User: The target is a PRC-barrel domain-containing protein from Streptomyces: MTAPRSDAPQRLTGLRVVDVHGTKVGTVQQVYRDDATNAPEWITVRTGLLGLKEPFVPLAGARRTGDELHVPHTRGTIRSAPRIDTTDHLDPSAETRLYDHYGIPRPGASGPG

The starting design is an 87-residue minibinder: SSEAEAEREVERWAKKNLEPDQYEEGFRRVEAGEVNENEPEEDLSEEDRRDVRLYKKYKPYFAKVLRRLAAEYRRKRAAAEGEGGGQ

The predicted pose of the binder on its target:
């Protein structure tokens, strides 16, 4: 997992994240990419009054409309996502917990050998 | 007093909305002015609007309360680490 470079951060970082019901959740803080495909897979969303809740949200099923990123999850689901104690990369066990939380199949699992 | 009431309301909010290990960072963000108080209310959930209103109402007390809660958490953690060898 590497930090975004020239294309992903300027397109996604700072977008308003909107839940499935049209309720604002927060703003995109970081984008996490899949090293195998180089595609953005996850974002963290800064939310809450003090910006201290930074849940991971999967980009699977997300739709961008202007300055908004619409995700197919409720705000409640997003705010209750498991806390991941990392700032530089997302390990496979954390990803598994996140996929389980959101109830989505994991595309191309990167299980280590 | 009205100060005591304000501190109780802020503390209630903090205990509901933050994990104990976040009190210190919450204090730092309030001191730095990193508070999401200026978002248009029409862009916020009802819960978020209540939080913004609470913050604006009791703004002078947030740093004080969060600092105290952070100190209490540190003392509780230190006691728990020492307890492993004390009983």
């Amino acid at each position: 997992m590497t930090a975004p470079r020239s294309d992903a951060p300027q397109r996604l970082t700072g977008l308003r994240v909107v839940d499935v019901h049209g309720t604002k959740v927060g703003t995109v803080q970081q984008v996490y990419r899949d090293d195998a495909t180089n595609a953005p897979e996850w974002i963290t969303v800064r939310t809450g009054l003090l910006g201290l809740k930074e849940p991971f949200v999967p980009l699977a099923g997300a739709r961008r409309t202007g300055d908004e990123l619409h995700v197919p999850h409720t705000r409640g689901t997003i705010r209750s996502a498991p806390r991941i104690d990392t700032t530089d990369h997302l390990d496979p066990s954390a990803e598994t917990r996140l996929y389980d939380h959101y109830g989505i199949p994991r595309p191309g699992a990167s299980g280590p050998g | 007093s009205s100060e005591a009431e304000a501190e109780r309301e802020v503390e209630r909010w903090a205990k509901k909305n933050l994990e104990p290990d976040q009190y210190e960072e919450g204090f730092r963000r309030v001191e730095a002015g990193e508070v999401n108080e200026n978002e248009p209310e029409e862009d916020l959930s009802e819960e978020d609007r209540r939080d913004v209103r609470l913050y604006k109402k009791y703004k002078p007390y947030f740093a004080k309360v969060l600092r105290r809660l952070a100190a209490e958490y540190r003392r509780k953690r230190a006691a728990a680490e020492g307890e492993g060898g004390g009983q």

Where do they meet?

Model: The site centers on a target loop carrying L49, L50 and L52. Binder W13, V30, V35, Y55 and F62 gather around the first two leucines, while binder L18, Q22, E25 and R29 lie against the third. Binder Q22, R29 and N36 also hydrogen-bond to the loop's backbone. Around this patch, acidic binder residues pair with target R16, K24, R75, R79 and R83.

Every structure here, and every gain, loss or tie, is a computed estimate rather than a measurement. Each trial is compared with the reference, the best design so far.

User: What happens with D48->T/D51->Y in helix 3?

Model: The design ranks far worse. In the reference, binder D48 forms salt bridges with target R75 and R79, and binder D51 grazes target L49. The variant has no reliable placement, so its contacts are unknown. Lost charge pairing or the bulk of tyrosine could be responsible.

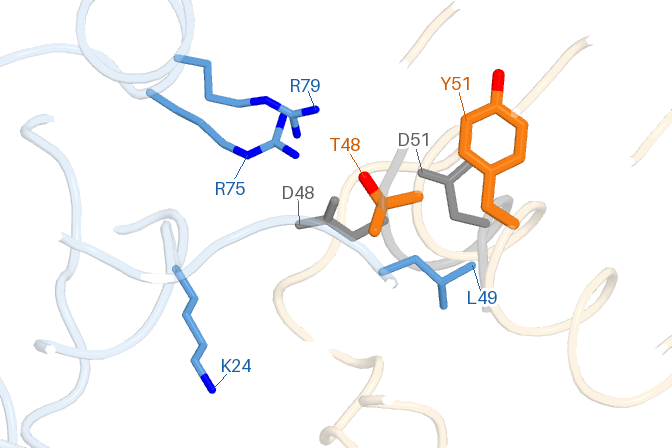
D48->T/D51->Y is overlaid on the reference pose, with old side chains gray, new ones orange, and target K24, L49, R75 and R79 blue. Here and below, any dashes link polar atoms that lie close in one sampled model; the discussion ignores those that don't recur across predictions.

User: And Q22->I/E34->G?

Model: The modelled interface deteriorates. Binder Q22, in helix 2, rests against target L52 and hydrogen-bonds to its backbone. Isoleucine's side chain cannot make that bond and only brushes target L52 and R83. Binder loop position 34 keeps its faint contact with target L50, though glycine might loosen the loop.

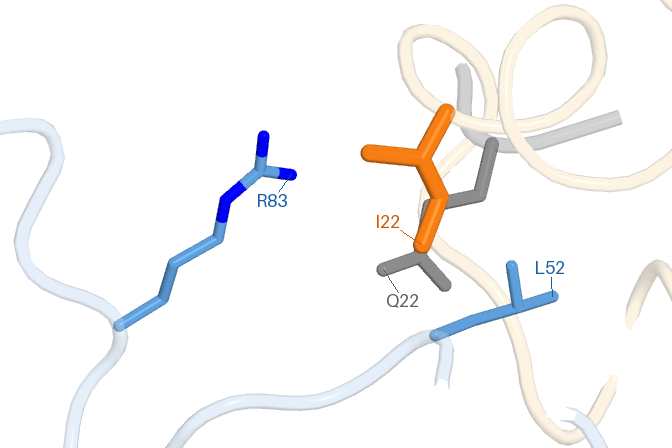
Q22->I is shown with target L52 and R83.

User: How does R29->F/Y55->M fare?

Model: It is predicted to diminish binding sharply. Binder R29, in helix 2, normally hydrogen-bonds to the backbone of target L50 and G51, while binder Y55, in helix 3, leans on target L49. No dependable pose emerges for the variant. Phenylalanine lacks arginine's hydrogen-bond donors, but losing the tyrosine ring may matter too.

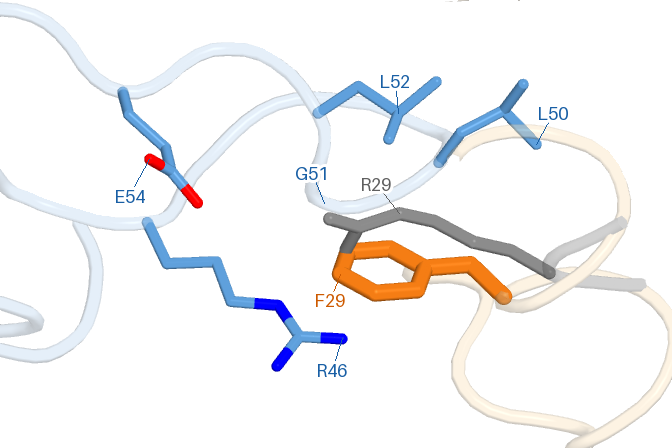
R29->F appears beside target R46, L50, G51, L52 and E54.

User: What about D21->Y/N36->Y/F62->L?

Model: This ranks far worse, with no trustworthy pose. The mutations alter several contact points at once: binder D21 pairs with target R83, binder N36 hydrogen-bonds to the backbone of target G48 and L49, and binder F62 sits against target L49. Their effects cannot be separated.

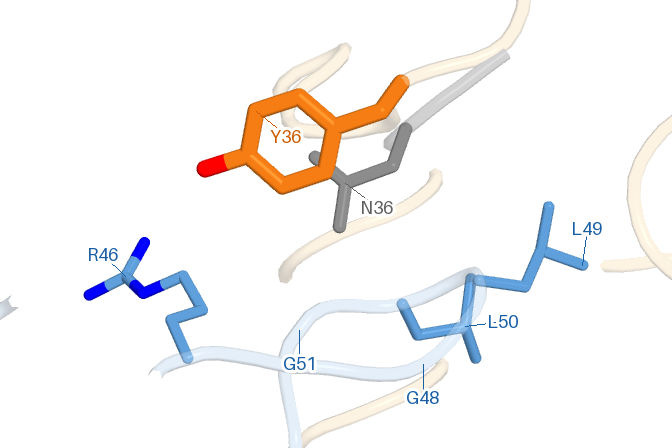
N36->Y is superimposed on the reference pose near target R46, G48, L49, L50 and G51.

User: What does R29->D/V30->W do in helix 2?

Model: The modelled interface deteriorates severely, and the binder cannot be placed with confidence. Aspartate might seem a good partner for nearby target R46, but it cannot donate the hydrogen bonds that binder R29 gives the target backbone. Tryptophan may also be too large where binder V30 meets target L50.

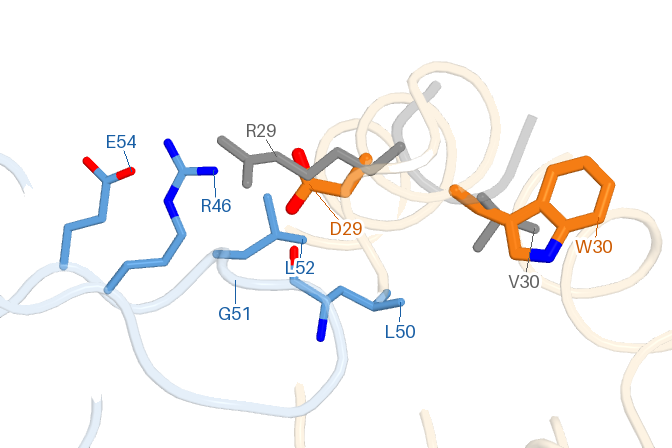
R29->D/V30->W is laid onto the reference pose by target R46, L50, G51, L52 and E54.

User: And E25->K/V52->I?

Model: This ranks better and becomes the reference. Binder K25, in helix 2, lies against target L52 as the glutamate does, and binder I52, in helix 3, still only grazes target L49. Binder D48 even loses its salt bridge to target R79, so the contacts do not explain the gain.

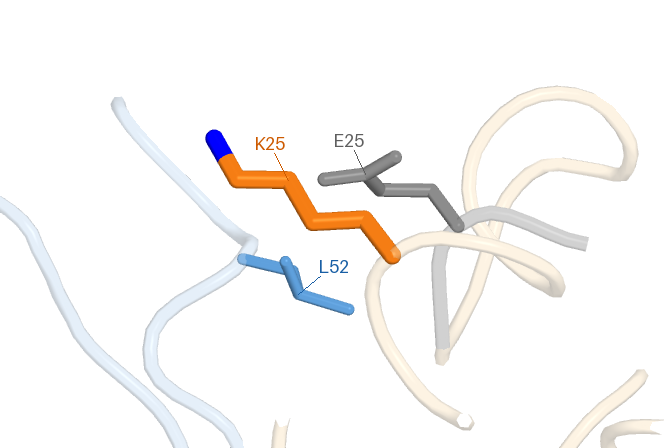
E25->K is shown next to target L52.

User: What comes of Q22->E/P60->A?

Model: Binding is predicted to diminish greatly, and the pose is uncertain. Glutamate lacks the amide that lets binder Q22 donate a hydrogen bond to the backbone of target L52. Binder P60, in helix 3, has no lasting target contact. Without a reliable structure, the cause stays open.

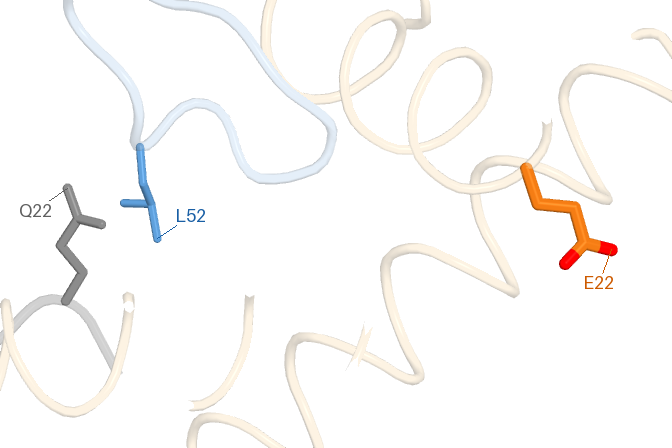
Q22->E is overlaid on the reference pose beside target L52.

User: How about V30->L/D48->S?

Model: The pair ranks worse. Binder L30 still meets target L50, while binder S48 replaces the salt bridge to target R75 with a hydrogen bond. Binder R29 gains contact with target L50 but loses its bond to target G51. Either the lost charge or the rearranged packing could be costly.

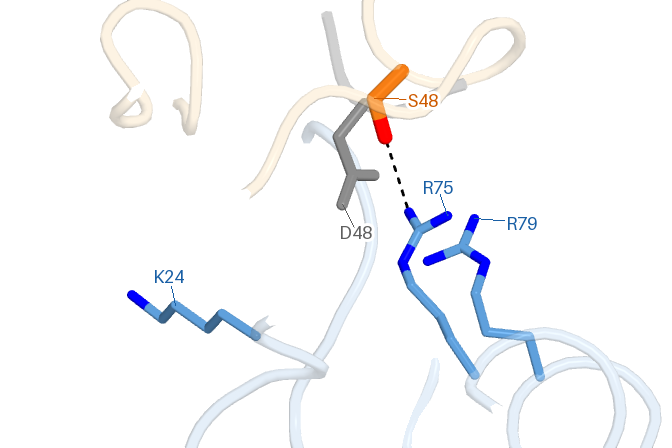
D48->S appears with target K24, R75 and R79.

User: What is the result of N17->Y/Q22->G?

Model: The modelled interface deteriorates. Binder position 17, in helix 1, loses its light touch on target K53. Binder G22 gives up the hydrogen bond and most of the contact with target L52, and glycine may also weaken helix 2. Elsewhere, binder D51 settles against target L49, but binder V30 no longer packs against target L50.

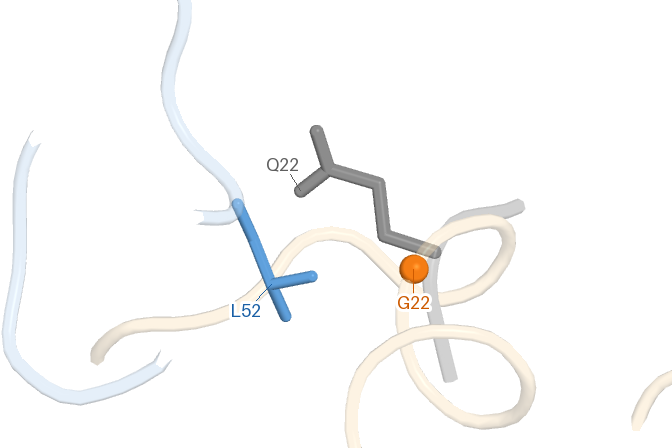
Q22->G is drawn beside target L52.

User: And G26->A/S45->D/G86->E?

Model: The variant ranks worse. In the binder loop before helix 3, D45 exchanges serine's hydrogen bond to target R75 for a salt bridge. Binder D48 regains target R79, but binder E47 loses target R75, and binder D43 loses a backbone bond to target K24. The new acid may simply compete with its neighbor. Binder position 26 remains a marginal contact, and 86 has no steady one.

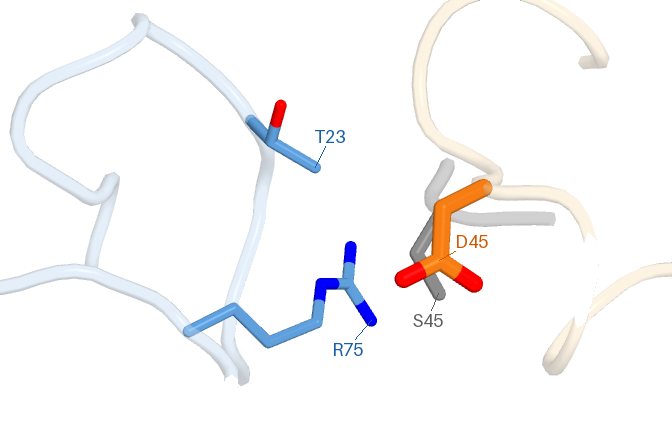
S45->D is shown with target T23 and R75.

User: What does N36->D/D51->T give?

Model: It is predicted to diminish binding greatly. Binder loop residue D36 keeps the backbone-to-backbone bond with target L49, but loses its packing there and its hydrogen bond to target G48. Binder T51 makes closer contact with target L49. Although similar in shape to asparagine, aspartate has no side-chain donor, which plausibly matters here.

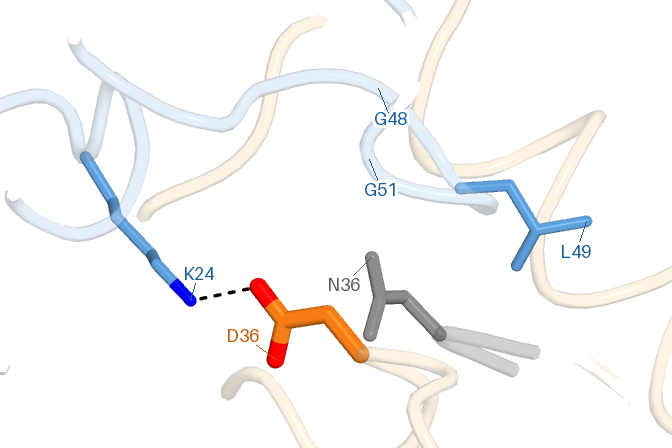
N36->D appears among target K24, G48, L49 and G51.

User: What about N36->D/S45->D?

Model: This also ranks far worse. Binder D36 loses the same contacts, and binder D45 hardly reaches target R75. Binder E47 loses its bridge to that arginine, although binder E19 and D48 gain bridges to target R83 and R79, respectively. The repeated drop points toward N36->D without isolating it.

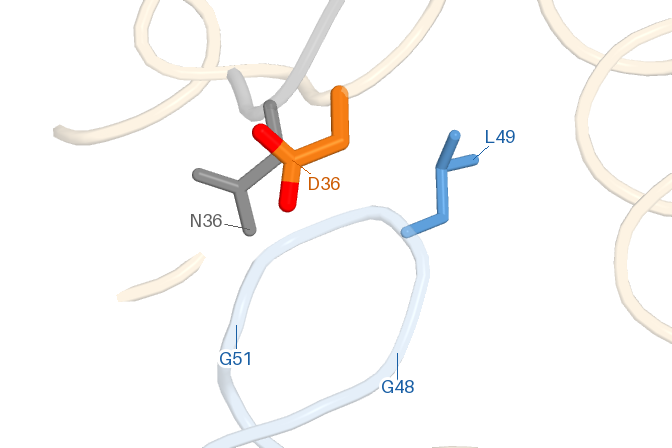
N36->D is drawn with target G48, L49 and G51.

User: How does Q22->E/S45->A fare?

Model: The modelled interface improves, and both mutations enter the reference. Binder E22 gives up the backbone hydrogen bond but lies against target L52 and K53, forming a salt bridge with the lysine. Binder A45 still rests on target R75 without serine's hydrogen bond. Binder R29, L44 and D51 gain packing against target L50, K24 and L49, respectively, while R29 loses its bond to target G51. The new charge pair may help, but Q22->E ranks far worse alongside P60->A, so it is no guarantee.

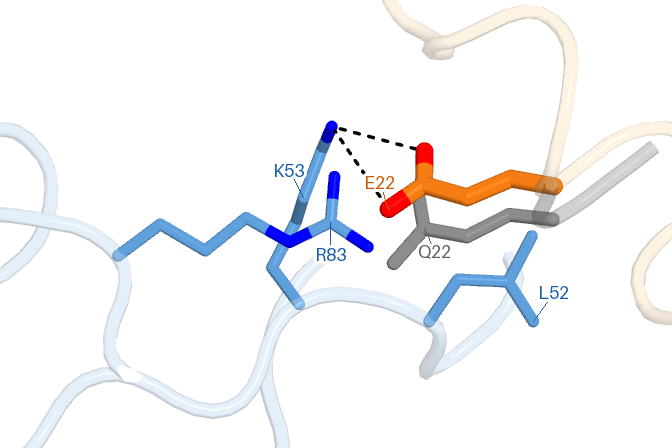
Q22->E is shown beside target L52, K53 and R83.

User: And P40->L/K59->R/P60->A?

Model: The combination is predicted to boost binding and is carried forward. Binder loop position 40 and helix 3 positions 59 and 60 have no stable target contact before or after. Binder F62 regains contact with target L49, and binder D43 comes near the like-charged target E68. Replacing prolines may adjust the fold, but direct contacts offer little explanation.

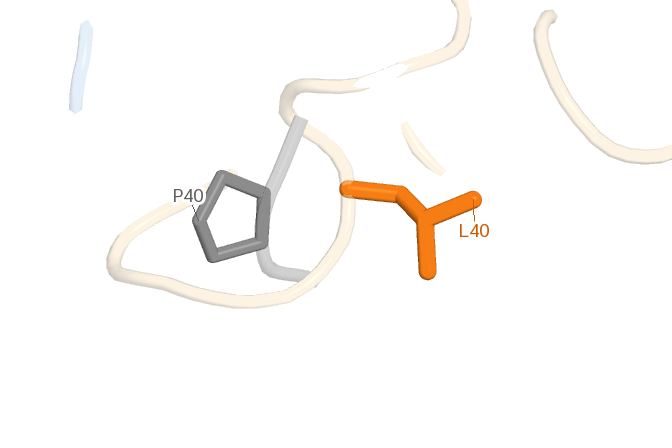
P40->L is shown with no target residue near enough to draw.

User: What happens with G26->A/A45->D/K64->R?

Model: It ranks far worse. Binder D45 adds a salt bridge to target R75, and binder E47 and D48 add bridges to target R79, while binder E22 loses its packing against target K53. Binder A26, in helix 2, still only skims target L50 and L52, and binder R64 makes no steady contact. Extra salt bridges evidently do not ensure a better prediction.

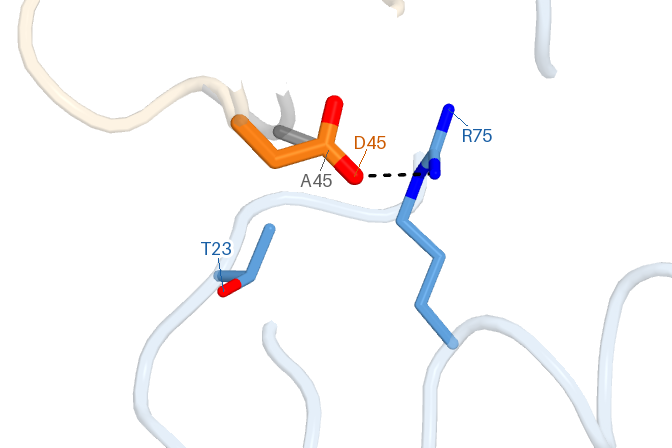
A45->D appears near target T23 and R75.

User: How about E42->G/D48->S?

Model: The modelled interface deteriorates sharply. Binder loop position 42 shifts its glancing contact from target R16 to K24, and binder R29 gains contact with target G51. Binder S48 again offers target R75 a hydrogen bond in place of a salt bridge. That fits a preference for aspartate, though glycine's flexibility may contribute.

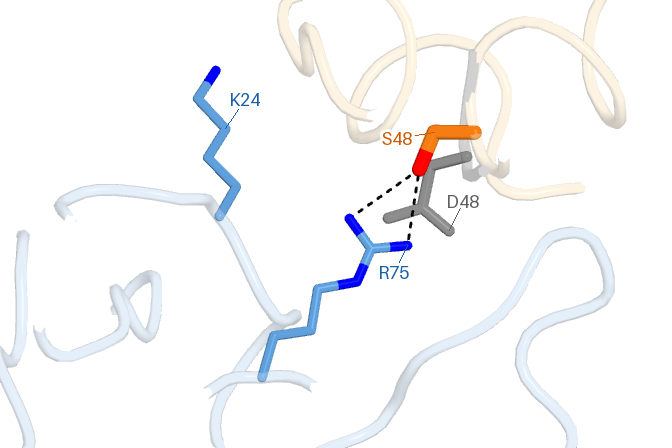
D48->S is drawn beside target K24 and R75.

User: What comes of V30->M/L44->R?

Model: Predicted binding diminishes greatly. Binder M30 keeps contact with target L50, and binder loop residue 44 goes from brushing target T23 and K24 to brushing K24 and V25. More tellingly, binder V35 loses its packing against target L49, and binder N36 loses its bonds to target G48 and L49. Either mutation may displace that binder loop.

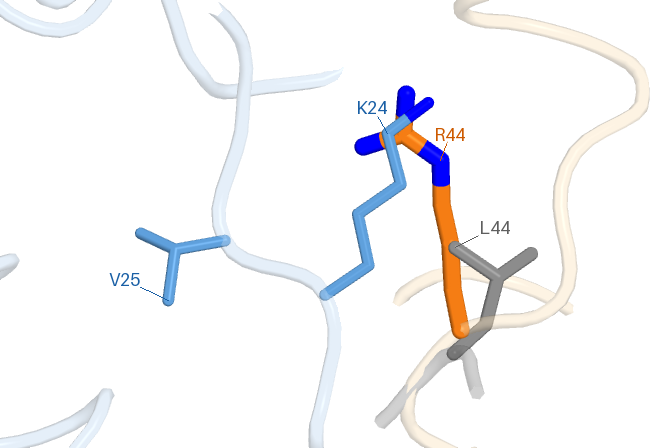
L44->R is shown with target K24 and V25.

User: And E22->Q/F27->Y/A45->S?

Model: The ranking is about level, so the reference stays. Binder Q22 trades the salt bridge with target K53 for its original contacts with target L52, and binder S45 recovers its hydrogen bond to target R75. Binder position 27, in helix 2, has no steady target contact either way. The two arrangements appear comparable in this background.

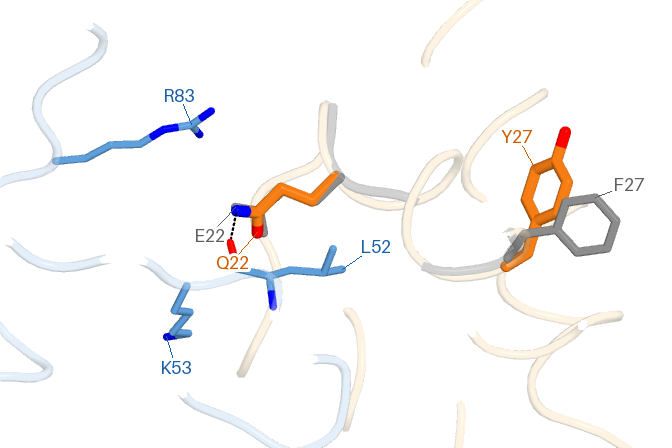
E22->Q/F27->Y appears with target L52, K53 and R83.

User: Which design is best overall?

Model: The one carrying Q22->E/E25->K/P40->L/S45->A/V52->I/K59->R/P60->A ranks far better than the start and has a confidently predicted interface: SSEAEAEREVERWAKKNLEPDEYEKGFRRVEAGEVNENELEEDLAEEDRRDIRLYKKYRAYFAKVLRRLAAEYRRKRAAAEGEGGGQ

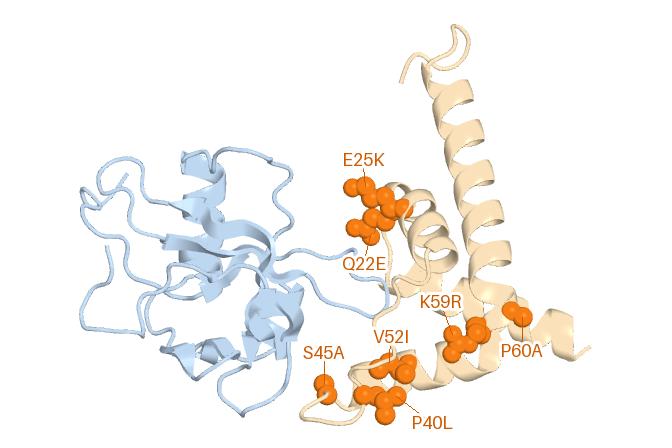
The whole final complex shows the target in pale blue and the binder in pale orange, with side chains that differ from the start as orange spheres.

User: What does this target want from a binder?

Model: The predictions favor a nonpolar cradle for its leucine loop. Binder W13, V30, V35, Y55 and F62 cover target L49 and L50, while binder L18 and the long side chains of K25 and R29 cover target L52. They also favor hydrogen-bond donors facing that loop's backbone, namely arginine at binder position 29 and asparagine at 36.

At the rim, the favored design pairs binder D21 with target R83, and binder E47 and D48 with target R75. Binder position 22 can take glutamine or, depending on context, glutamate, and position 45 suits a small, neutral alanine or serine.

Because the mutations come in groups, single-position lessons remain inferences. Still, the predictions disfavor variants that replace binder R29, N36 or D48, enlarge G26 or V30, put isoleucine or glycine at 22, or add another acid at 45.